Mutating a helical minibinder against a Solidesulfovibrio CULT domain

The starting design was a 94-residue minibinder that rested its third and fourth helices against the strands and loops of a CULT domain-containing protein from Solidesulfovibrio. All structures and effects on binding described here came from computation, and none was measured.

Target sequence: MVCAACRLMITAPSWRVAVAGTHRHVFANPLGHVFEIGCFAAAPGCAAIGSATSDFSWFPGTLWQAAVCVACGRHLGWRYVQSDGGTFFGLILNRLHQMPENLA

Starting binder: SVEEKIRFLERKLREYARRYRDNEKIRELVSEMREILRKIKRTRDPRRKLRLYERFFILAEYLLVFLKRAKMDKREFNEFRNYARDLYDEVILN

A model of the two together, with the target as the first chain:
Amino acid sequence: MVCAACRLMITAPSWRVAVAGTHRHVFANPLGHVFEIGCFAAAPGCAAIGSATSDFSWFPGTLWQAAVCVACGRHLGWRYVQSDGGTFFGLILNRLHQMPENLA
Amino acid sequence: SVEEKIRFLERKLREYARRYRDNEKIRELVSEMREILRKIKRTRDPRRKLRLYERFFILAEYLLVFLKRAKMDKREFNEFRNYARDLYDEVILN
């Protein structure tokens, strides 16, 4: 799955995970903007930016940071740190293009 | 208009720079956000301007967190948030 803006490899369908019962979620951020996100165990094409905070976290008990494309800087979602130290990414699905992995 | 929303946000960020000068996180965020708005005004390339707006709104999410922690008046908090949201809708969502 690649950045829709610059085509950098961000993540893959094999990294999809369920968090809080499902892979896909629809949430509003502190500004009131609605995002459809997918949860992924890893997103090597993302960099997390800013301080981690729990305020307004969509996943109770987690910290979040904004996640951007390492190549072009497009805002792609958020990185979450769980209470057990585990991490996952909530990526804005309409800012990614999916490519069939078995055709690469 | 986009111009009116930017002027409002610039004015509020100037006020916050003075009011919260002893809060390192707010001061740093406000300083960077003010610089981004200045860059947006002089940027003609639509792709670069869009990335500047996205950076501004990433920082706005963090600023709202720290303004809430600083116990900003609820009406003032909501007014700033609504202007930032409305600007986002015009320049990111079109």
């Amino acid at each position: 799955m690649v950045c829709a803006a610059c085509r950098l490899m961000i993540t893959a369908p094999s990294w999809r995970v369920a968090v809080a019962g499902t892979h896909r979620h629809v949430f509003a951020n502190p500004l009131g903007h609605v995002f459809e996100i997918g949860c992924f165990a890893a997103a090597p094409g993302c960099a997390a930016i800013g301080s981690a905070t729990s305020d307004f976290s969509w996943f109770p008990g987690t910290l979040w940071q904004a996640a951007v494309c390492v190549a072009c800087g497009r805002h792609l979602g958020w990185r979450y740190v769980q209470s057990d130290g585990g991490t996952f990414f909530g990526l804005i699905l309409n800012r990614l293009h999916q490519m069939p992995e078995n055709l690469a | 208009s986009v111009e009116e929303k930017i002027r409002f946000l610039e004015r509020k960020l100037r006020e916050y720079a003075r009011r919260y000068r002893d809060n390192e996180k707010i001061r740093e965020l406000v300083s960077e956000m003010r610089e981004i708005l200045r860059k947006i005004k002089r940027t003609r390339d639509p792709r670069r301007k869009l990335r500047l707006y996205e950076r501004f709104f990433i920082l706005a999410e963090y600023l709202l967190v720290f303004l809430k922690r600083a116990k900003m008046d609820k009406r003032e908090f909501n007014e700033f948030r609504n202007y930032a949201r409305d600007l986002y809708d015009e320049v990111i969502l079109n």

Helix 3 made most of the contacts. Its Glu54 paired with target Arg74, while Ile58, Glu61, Tyr62 and Val65 lined the middle of the interface and Arg69 reached target Asp55. Helix 4 lay along the target from Pro30 to His33 and extended Tyr88 toward target Arg95. Each round mutated the best design so far, the incumbent, and was compared with it.

Round 1. E61M + A84G. Binder Glu61 had hydrogen-bonded to target Asn29 and Trp78, and Ala84 had just grazed target Leu31. Predicted affinity rose, making this the new incumbent. Met61 lay against target Asn29, Pro30 and Leu31, while Gly84 made only faint contact. Binder Arg81 gained a hydrogen bond to the target's Pro30 backbone, though a few peripheral contacts went. A flexible, nonpolar methionine may have suited this greasy patch better than a carboxylate that is costly to bury, but the glycine could also have contributed.

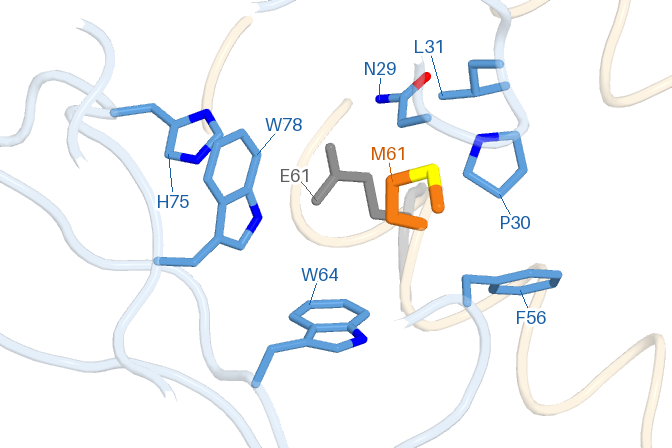
E61M beside target Asn29, Pro30, Leu31 and Trp78, with the old side chain in gray, the new one in orange and target residues in blue. Dashes in these pictures mark polar contacts in a single prediction; the discussion ignores those that don't recur across predictions.

Round 2. V65W + Y88F. Binder Val65 had sat against target Asp55 and Phe56, and Tyr88 had leaned on target His33 while hydrogen-bonding to Arg95. Predicted affinity fell sharply. The variant had no reliable placement on the target, so its contacts could not be read. Tryptophan may have been too big for the valine's space, and phenylalanine lacked the hydroxyl for Arg95. Either could have been responsible.

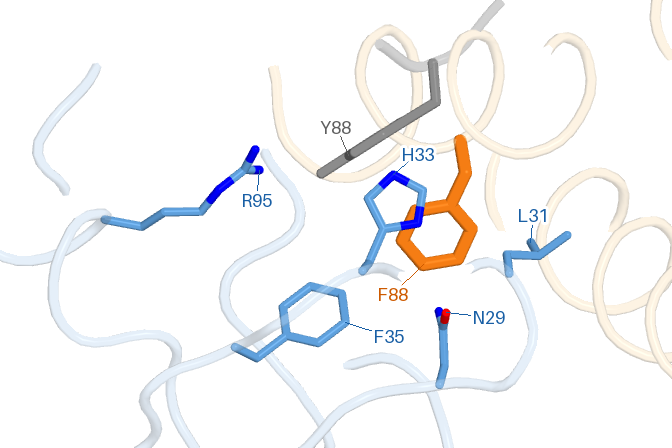
Y88F with target His33, Phe35 and Arg95 among the surrounding residues.

Round 3. R55I + Y62S. In the incumbent, binder Arg55 touched target Ile49. Tyr62 rested on target Gly50 and Trp64 and hydrogen-bonded to the backbone of Ile49 and Ala66. The pair was predicted to be very harmful, leaving the binding mode uncertain. Serine kept a hydroxyl but probably could not reach those backbone groups or replace the ring's surface. The share due to Ile55 was unknown.

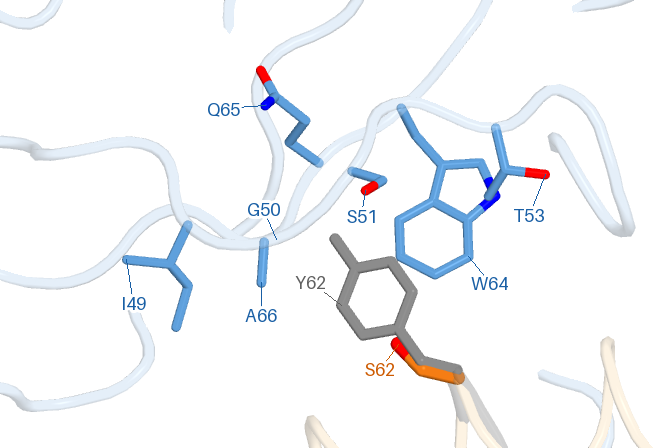
Y62S overlaid on the earlier design's pose, near target Ile49, Gly50, Trp64 and Ala66.

Round 4. V65Y + R69Q. Both mutations faced target Asp55, which binder Val65 touched along with Phe56. Binder Arg69 had formed a salt bridge to that aspartate and a hydrogen bond to target Thr53. A steep drop in predicted affinity followed, and no dependable complex emerged. Another large aromatic at position 65 may have crowded the target loop, while glutamine removed a positive charge beside the acid.

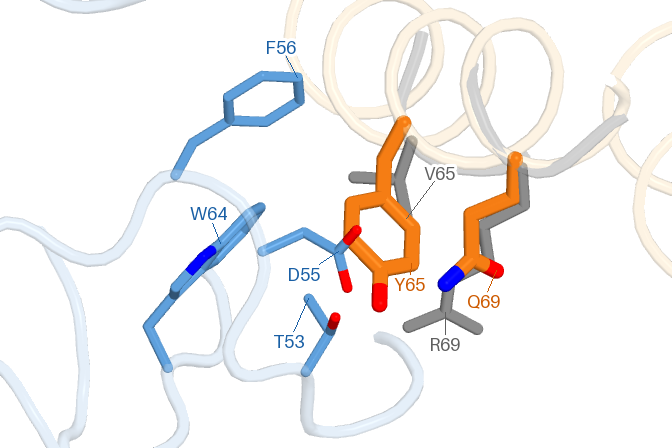
V65Y + R69Q superimposed on the earlier design's pose, with target Thr53, Asp55, Phe56 and Trp64.

Round 5. R51K + V65A. Binder Arg51 had lain on target Cys72 and Gly73, hydrogen-bonding to the Cys72 backbone, and Val65 had covered target Asp55 and Phe56. Predicted affinity fell. Lys51 only brushed Cys72. Ala65 kept the valine's partners, and binder Leu64 now touched target Phe56 too. The lost hydrogen bond or the thinner packing of alanine could have explained the decline.

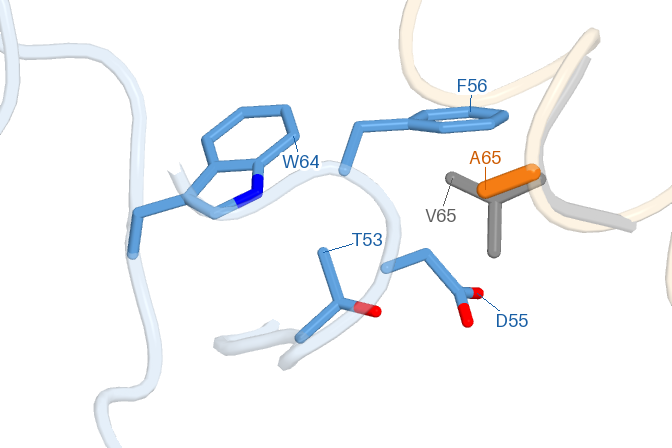
V65A next to target Thr53, Asp55, Phe56 and Trp64.

Round 6. I58V + Y88E. Binder Ile58 had nestled among target Ile49, Ala66 and His75, and Tyr88 had spanned target His33 and Arg95. These mutations were predicted to be harmful. Val58 reached only His75, which also lost its contacts with binder Glu54. Glu88 hydrogen-bonded to His33 but, despite its charge, did not pair with Arg95. Both replacements seemed too short to keep all the original partners.

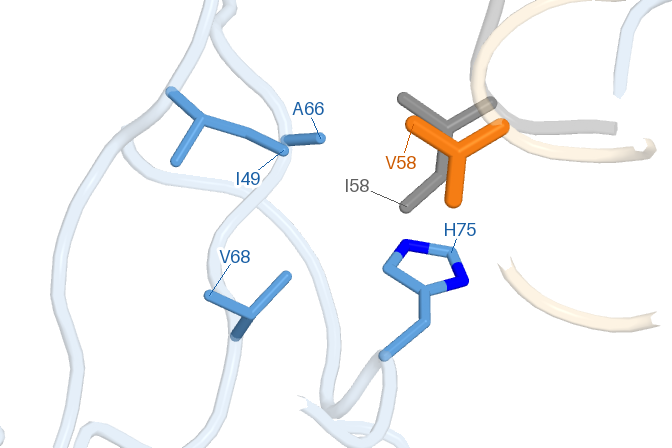
I58V among target Ile49, Ala66, Val68 and His75.

Round 7. Y62S + V65N. These binder positions, a helical turn apart, had engaged the target's Ile49 and Ala66 backbone and Trp64 (Tyr62) and its Asp55 and Phe56 (Val65). Predicted affinity plunged, and the model could not settle on an arrangement. Small polar side chains presumably left this central surface poorly covered. Because Y62S had already featured in a large loss, little could be concluded about asparagine.

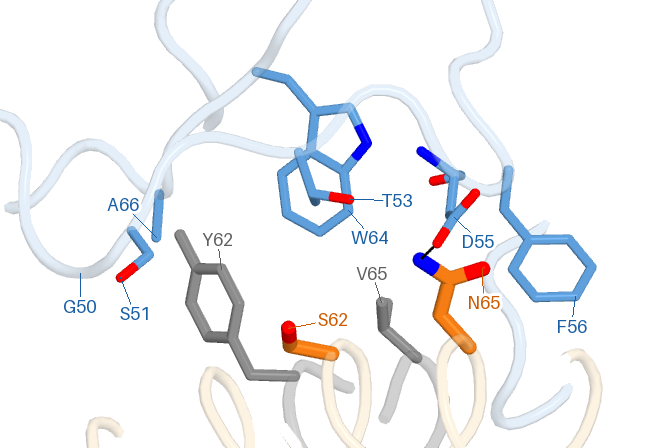
Y62S + V65N near target Gly50, Asp55, Phe56, Trp64 and Ala66.

Round 8. R81Q + Y88L. On helix 4, Arg81 had lain across target Pro30 and Leu31 and hydrogen-bonded to the Pro30 backbone, while Tyr88 met target His33 and Arg95. The combination was predicted to be severely harmful. With no trustworthy structure to inspect, one plausible reading was that helix 4 had loosened at both points, since glutamine is shorter than arginine and leucine has no hydrogen-bonding side chain.

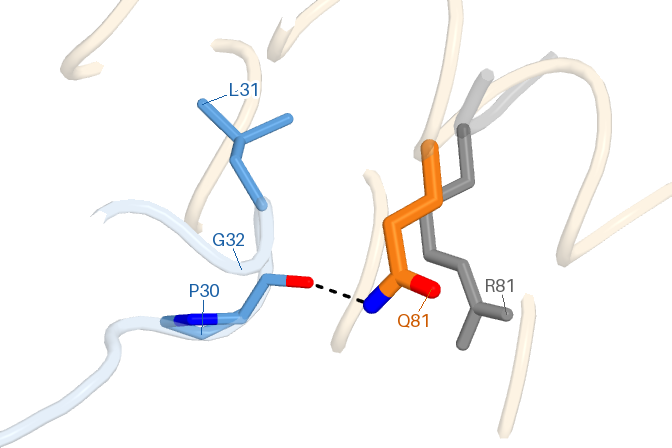
R81Q beside target Pro30, Leu31 and Gly32.

Round 9. R69M + Y88H. This round replaced binder Arg69, the partner of target Thr53 and Asp55, and Tyr88, the partner of target His33 and Arg95. Predicted affinity went down. Met69 made only marginal contact with Asp55. His88 packed against target His33 and hydrogen-bonded to it, but the Arg95 link was gone, as was the packing of binder Glu54 on target His75. Losing polar interactions at both edges was the likely cost.

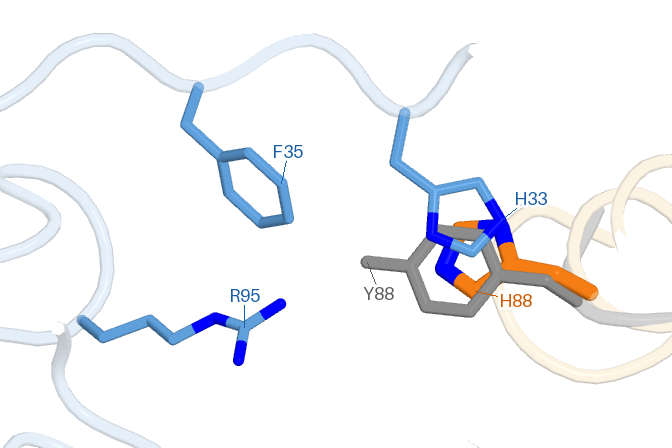
Y88H with target His33, Phe35 and Arg95.

Round 10. M61F + R69I. Binder Met61 had fitted against target Asn29, Pro30 and Leu31, and Arg69 had bonded to target Thr53 and Asp55. The result was a large fall in predicted affinity, with the binder's position unresolved. A rigid ring may not have fitted where methionine could bend, and isoleucine offered the aspartate no charge. The two effects could not be separated.

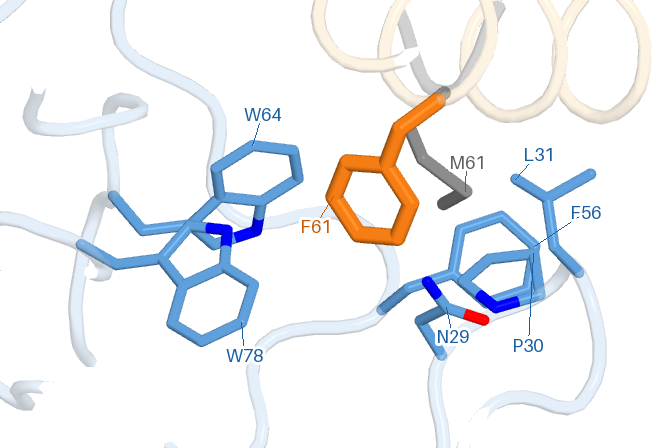
M61F surrounded by target Asn29, Pro30, Leu31, Phe56, Trp64 and Trp78.

Round 11. I58H + Y88Q. Binder Ile58 had filled the space by target Ile49, Ala66 and His75, while Tyr88 had contacted target His33 and Arg95. Together the mutations were predicted to do major harm, and they yielded no credible docked model. Histidine put a polar ring in a largely hydrophobic spot, and glutamine gave up the tyrosine's flat face and some of its reach.

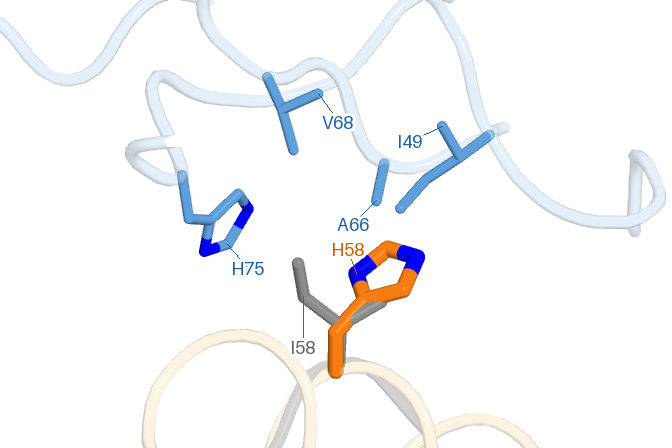
I58H placed on the earlier design's pose, amid target Ile49, Ala66, Val68 and His75.

Round 12. I58A. The sole mutation trimmed the binder side chain that touched target Ile49, Ala66 and His75. Predicted affinity dropped heavily, and the complex became poorly defined. Here the effect belonged to position 58 alone. Taken with the valine and histidine variants, it suggested that the site needed both the bulk and the nonpolar character of isoleucine.

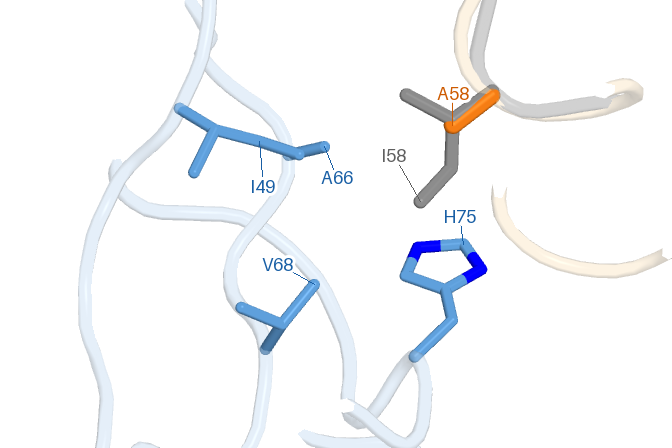
I58A mapped onto the earlier design's pose, facing target Ile49, Ala66, Val68 and His75.

Round 13. N82E. Asn82, on binder helix 4, had no consistent contact with the target. The mutation was predicted to be helpful and joined the incumbent. Glu82 stayed clear of the target too, and binder Arg85 stopped packing on target Leu31, so the contacts did not explain the gain. Glutamate generally favors helices more than asparagine does, which may have steadied helix 4.

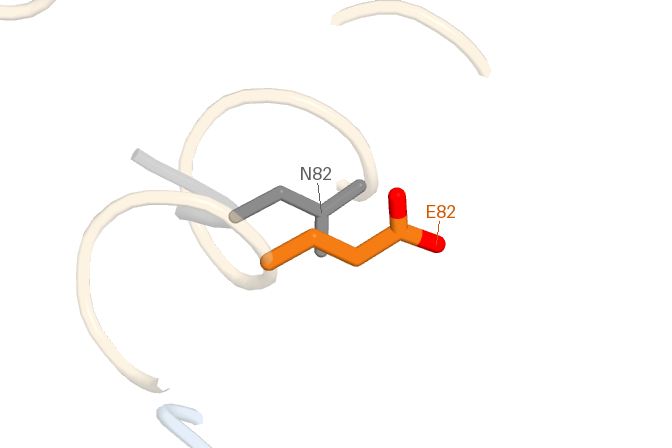
N82E, with no target residue close enough to be drawn.

Round 14. Y62I. Binder Tyr62 by now hydrogen-bonded to the target backbone at Ser51 as well as Ile49 and Ala66, and still lay on Gly50 and Trp64. On its own, this mutation sent predicted affinity far down and left no convincing pose. As with serine, the replacement lacked a long aromatic side chain tipped with a hydroxyl. Hydrophobicity alone was apparently insufficient here.

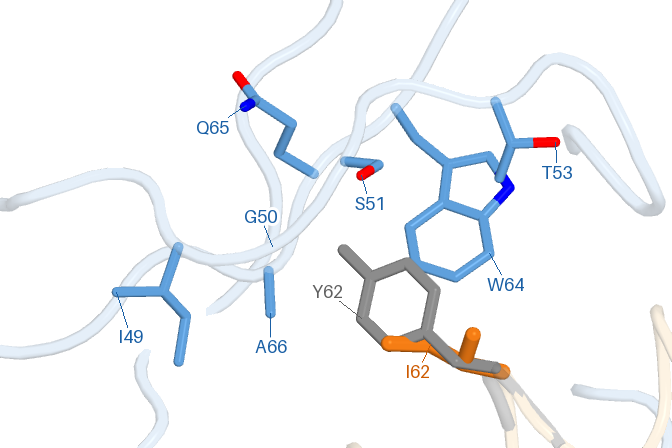
Y62I laid over the earlier design's pose, with target Ile49, Gly50, Ser51, Trp64 and Ala66.

Round 15. M72A + R81K. Met72 sat in a binder loop without lasting target contact, and Arg81 hydrogen-bonded to the backbone of target Pro30. Predicted affinity improved, and both mutations were carried forward. Ala72 remained out of contact, while Lys81 traded the hydrogen bond for packing on Pro30 and Leu31. Binder Lys68 gained a salt bridge to target Asp55, and binder Phe80 reached Leu31. A small resettling of the helices may have helped, though neither mutation could be credited alone.

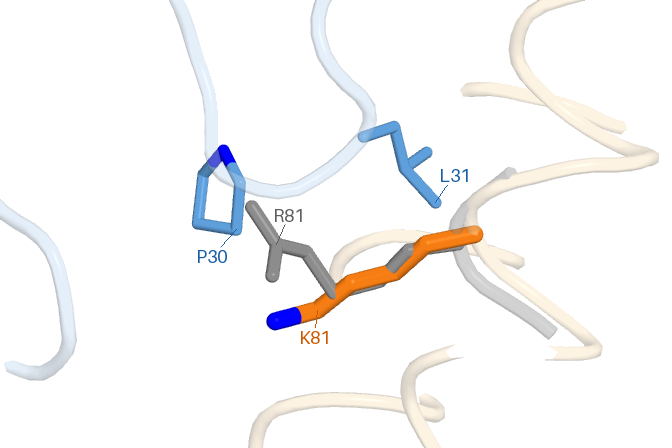
R81K alongside target Pro30 and Leu31.

Round 16. D86E. Binder Asp86 lay on helix 4 and did not regularly touch the target. Predicted affinity was essentially unchanged, so the incumbent kept its aspartate. Glu86 found no partner either, as seemed reasonable for a swap that preserved charge outside the interface.

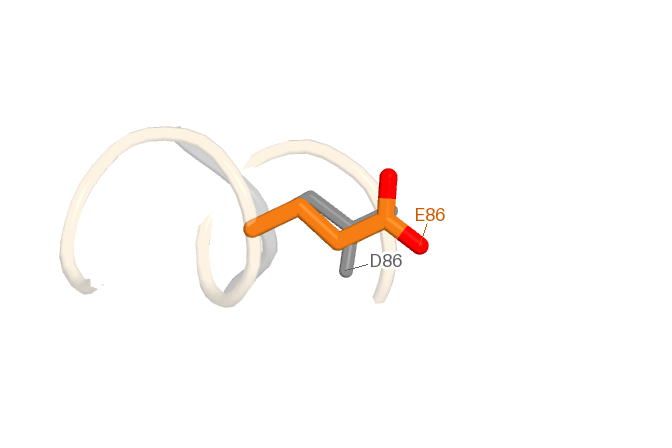
D86E, shown without target residues because none is near enough.

Round 17. K68M + R69Q. Both binder residues had formed salt bridges to target Asp55, with Lys68 also resting on Phe56 and Arg69 bonding to Thr53. Neutralizing them lowered predicted affinity. Met68 still touched Phe56, and Gln69 hydrogen-bonded to Asp55, but the salt bridges were gone. Packing also shifted elsewhere, with binder Leu64 and Phe80 leaving target Leu31. The aspartate seemed to prefer charged partners, consistent with every other variant that removed Arg69.

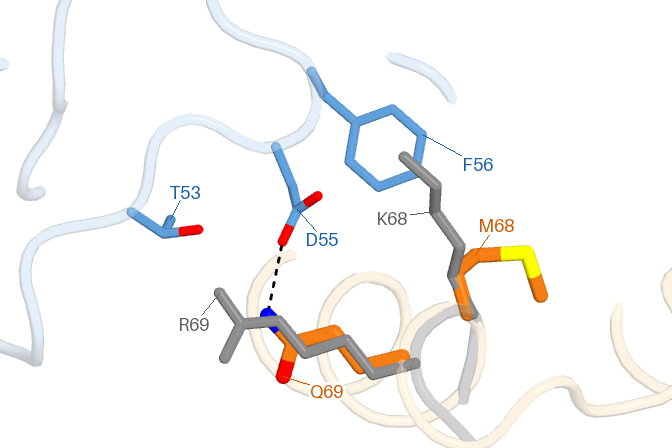
K68M + R69Q facing target Thr53, Asp55 and Phe56.

Round 18. F66E + F77Y. Neither binder phenylalanine, on helices 3 and 4 respectively, had made persistent contact with the target. Predicted affinity rose, and the variant became the incumbent. The new residues also stayed off the target, and binder Tyr62 lost its hydrogen bond to the target's Ser51 backbone. Nothing in the contacts accounted for the improvement, which may have arisen within the binder itself.

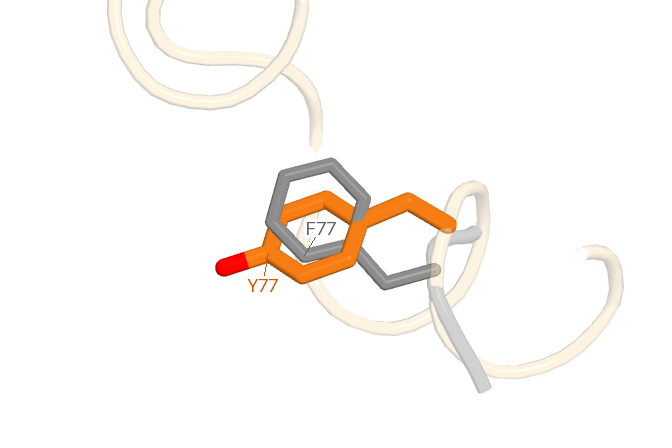
F77Y, with no target residue within drawing range.

The best design overall came from round 18 and carried E61M + F66E + M72A + F77Y + R81K + N82E + A84G. Its modelled interface was confident, and its predicted affinity was far above that of the starting design.

Final binder: SVEEKIRFLERKLREYARRYRDNEKIRELVSEMREILRKIKRTRDPRRKLRLYERFFILAMYLLVELKRAKADKREYNEFKEYGRDLYDEVILN

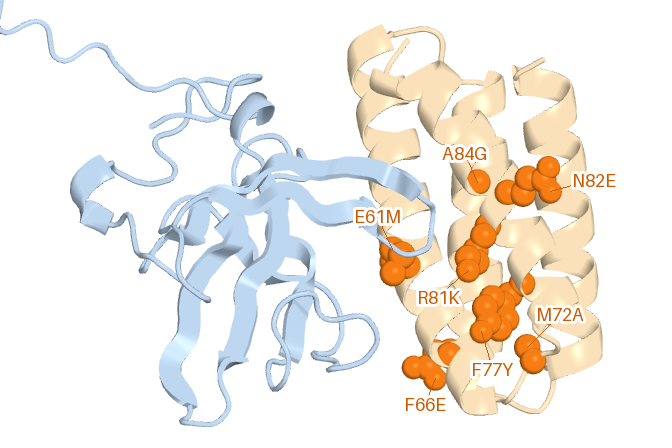
The whole final complex, with the target in pale blue, the binder in pale orange and side chains that differ from the start as orange spheres.

For this target, the predictions favor keeping binder Ile58 against target Ile49, Ala66 and His75, and binder Tyr62 on target Trp64 with its hydroxyl reaching the backbone. Single mutations support these two most directly. Evidence from paired mutations favors a flexible hydrophobe such as Met61 by target Pro30 and Leu31, a compact Val65 by target Phe56, and positive Lys68 and Arg69 at target Asp55. At the edges, it favors Arg51 near target Gly73, Lys81 on target Leu31, and Tyr88 between target His33 and Arg95. Binder Glu54 paired with target Arg74 and Arg95 in the final model but was never varied. The predictions argue against shrinking positions 58 or 62 and, less directly, against large rings at 61 or 65, neutral side chains at 69, and replacing Tyr88. With those contacts preserved, they leave room for gains at binder positions that do not touch the target.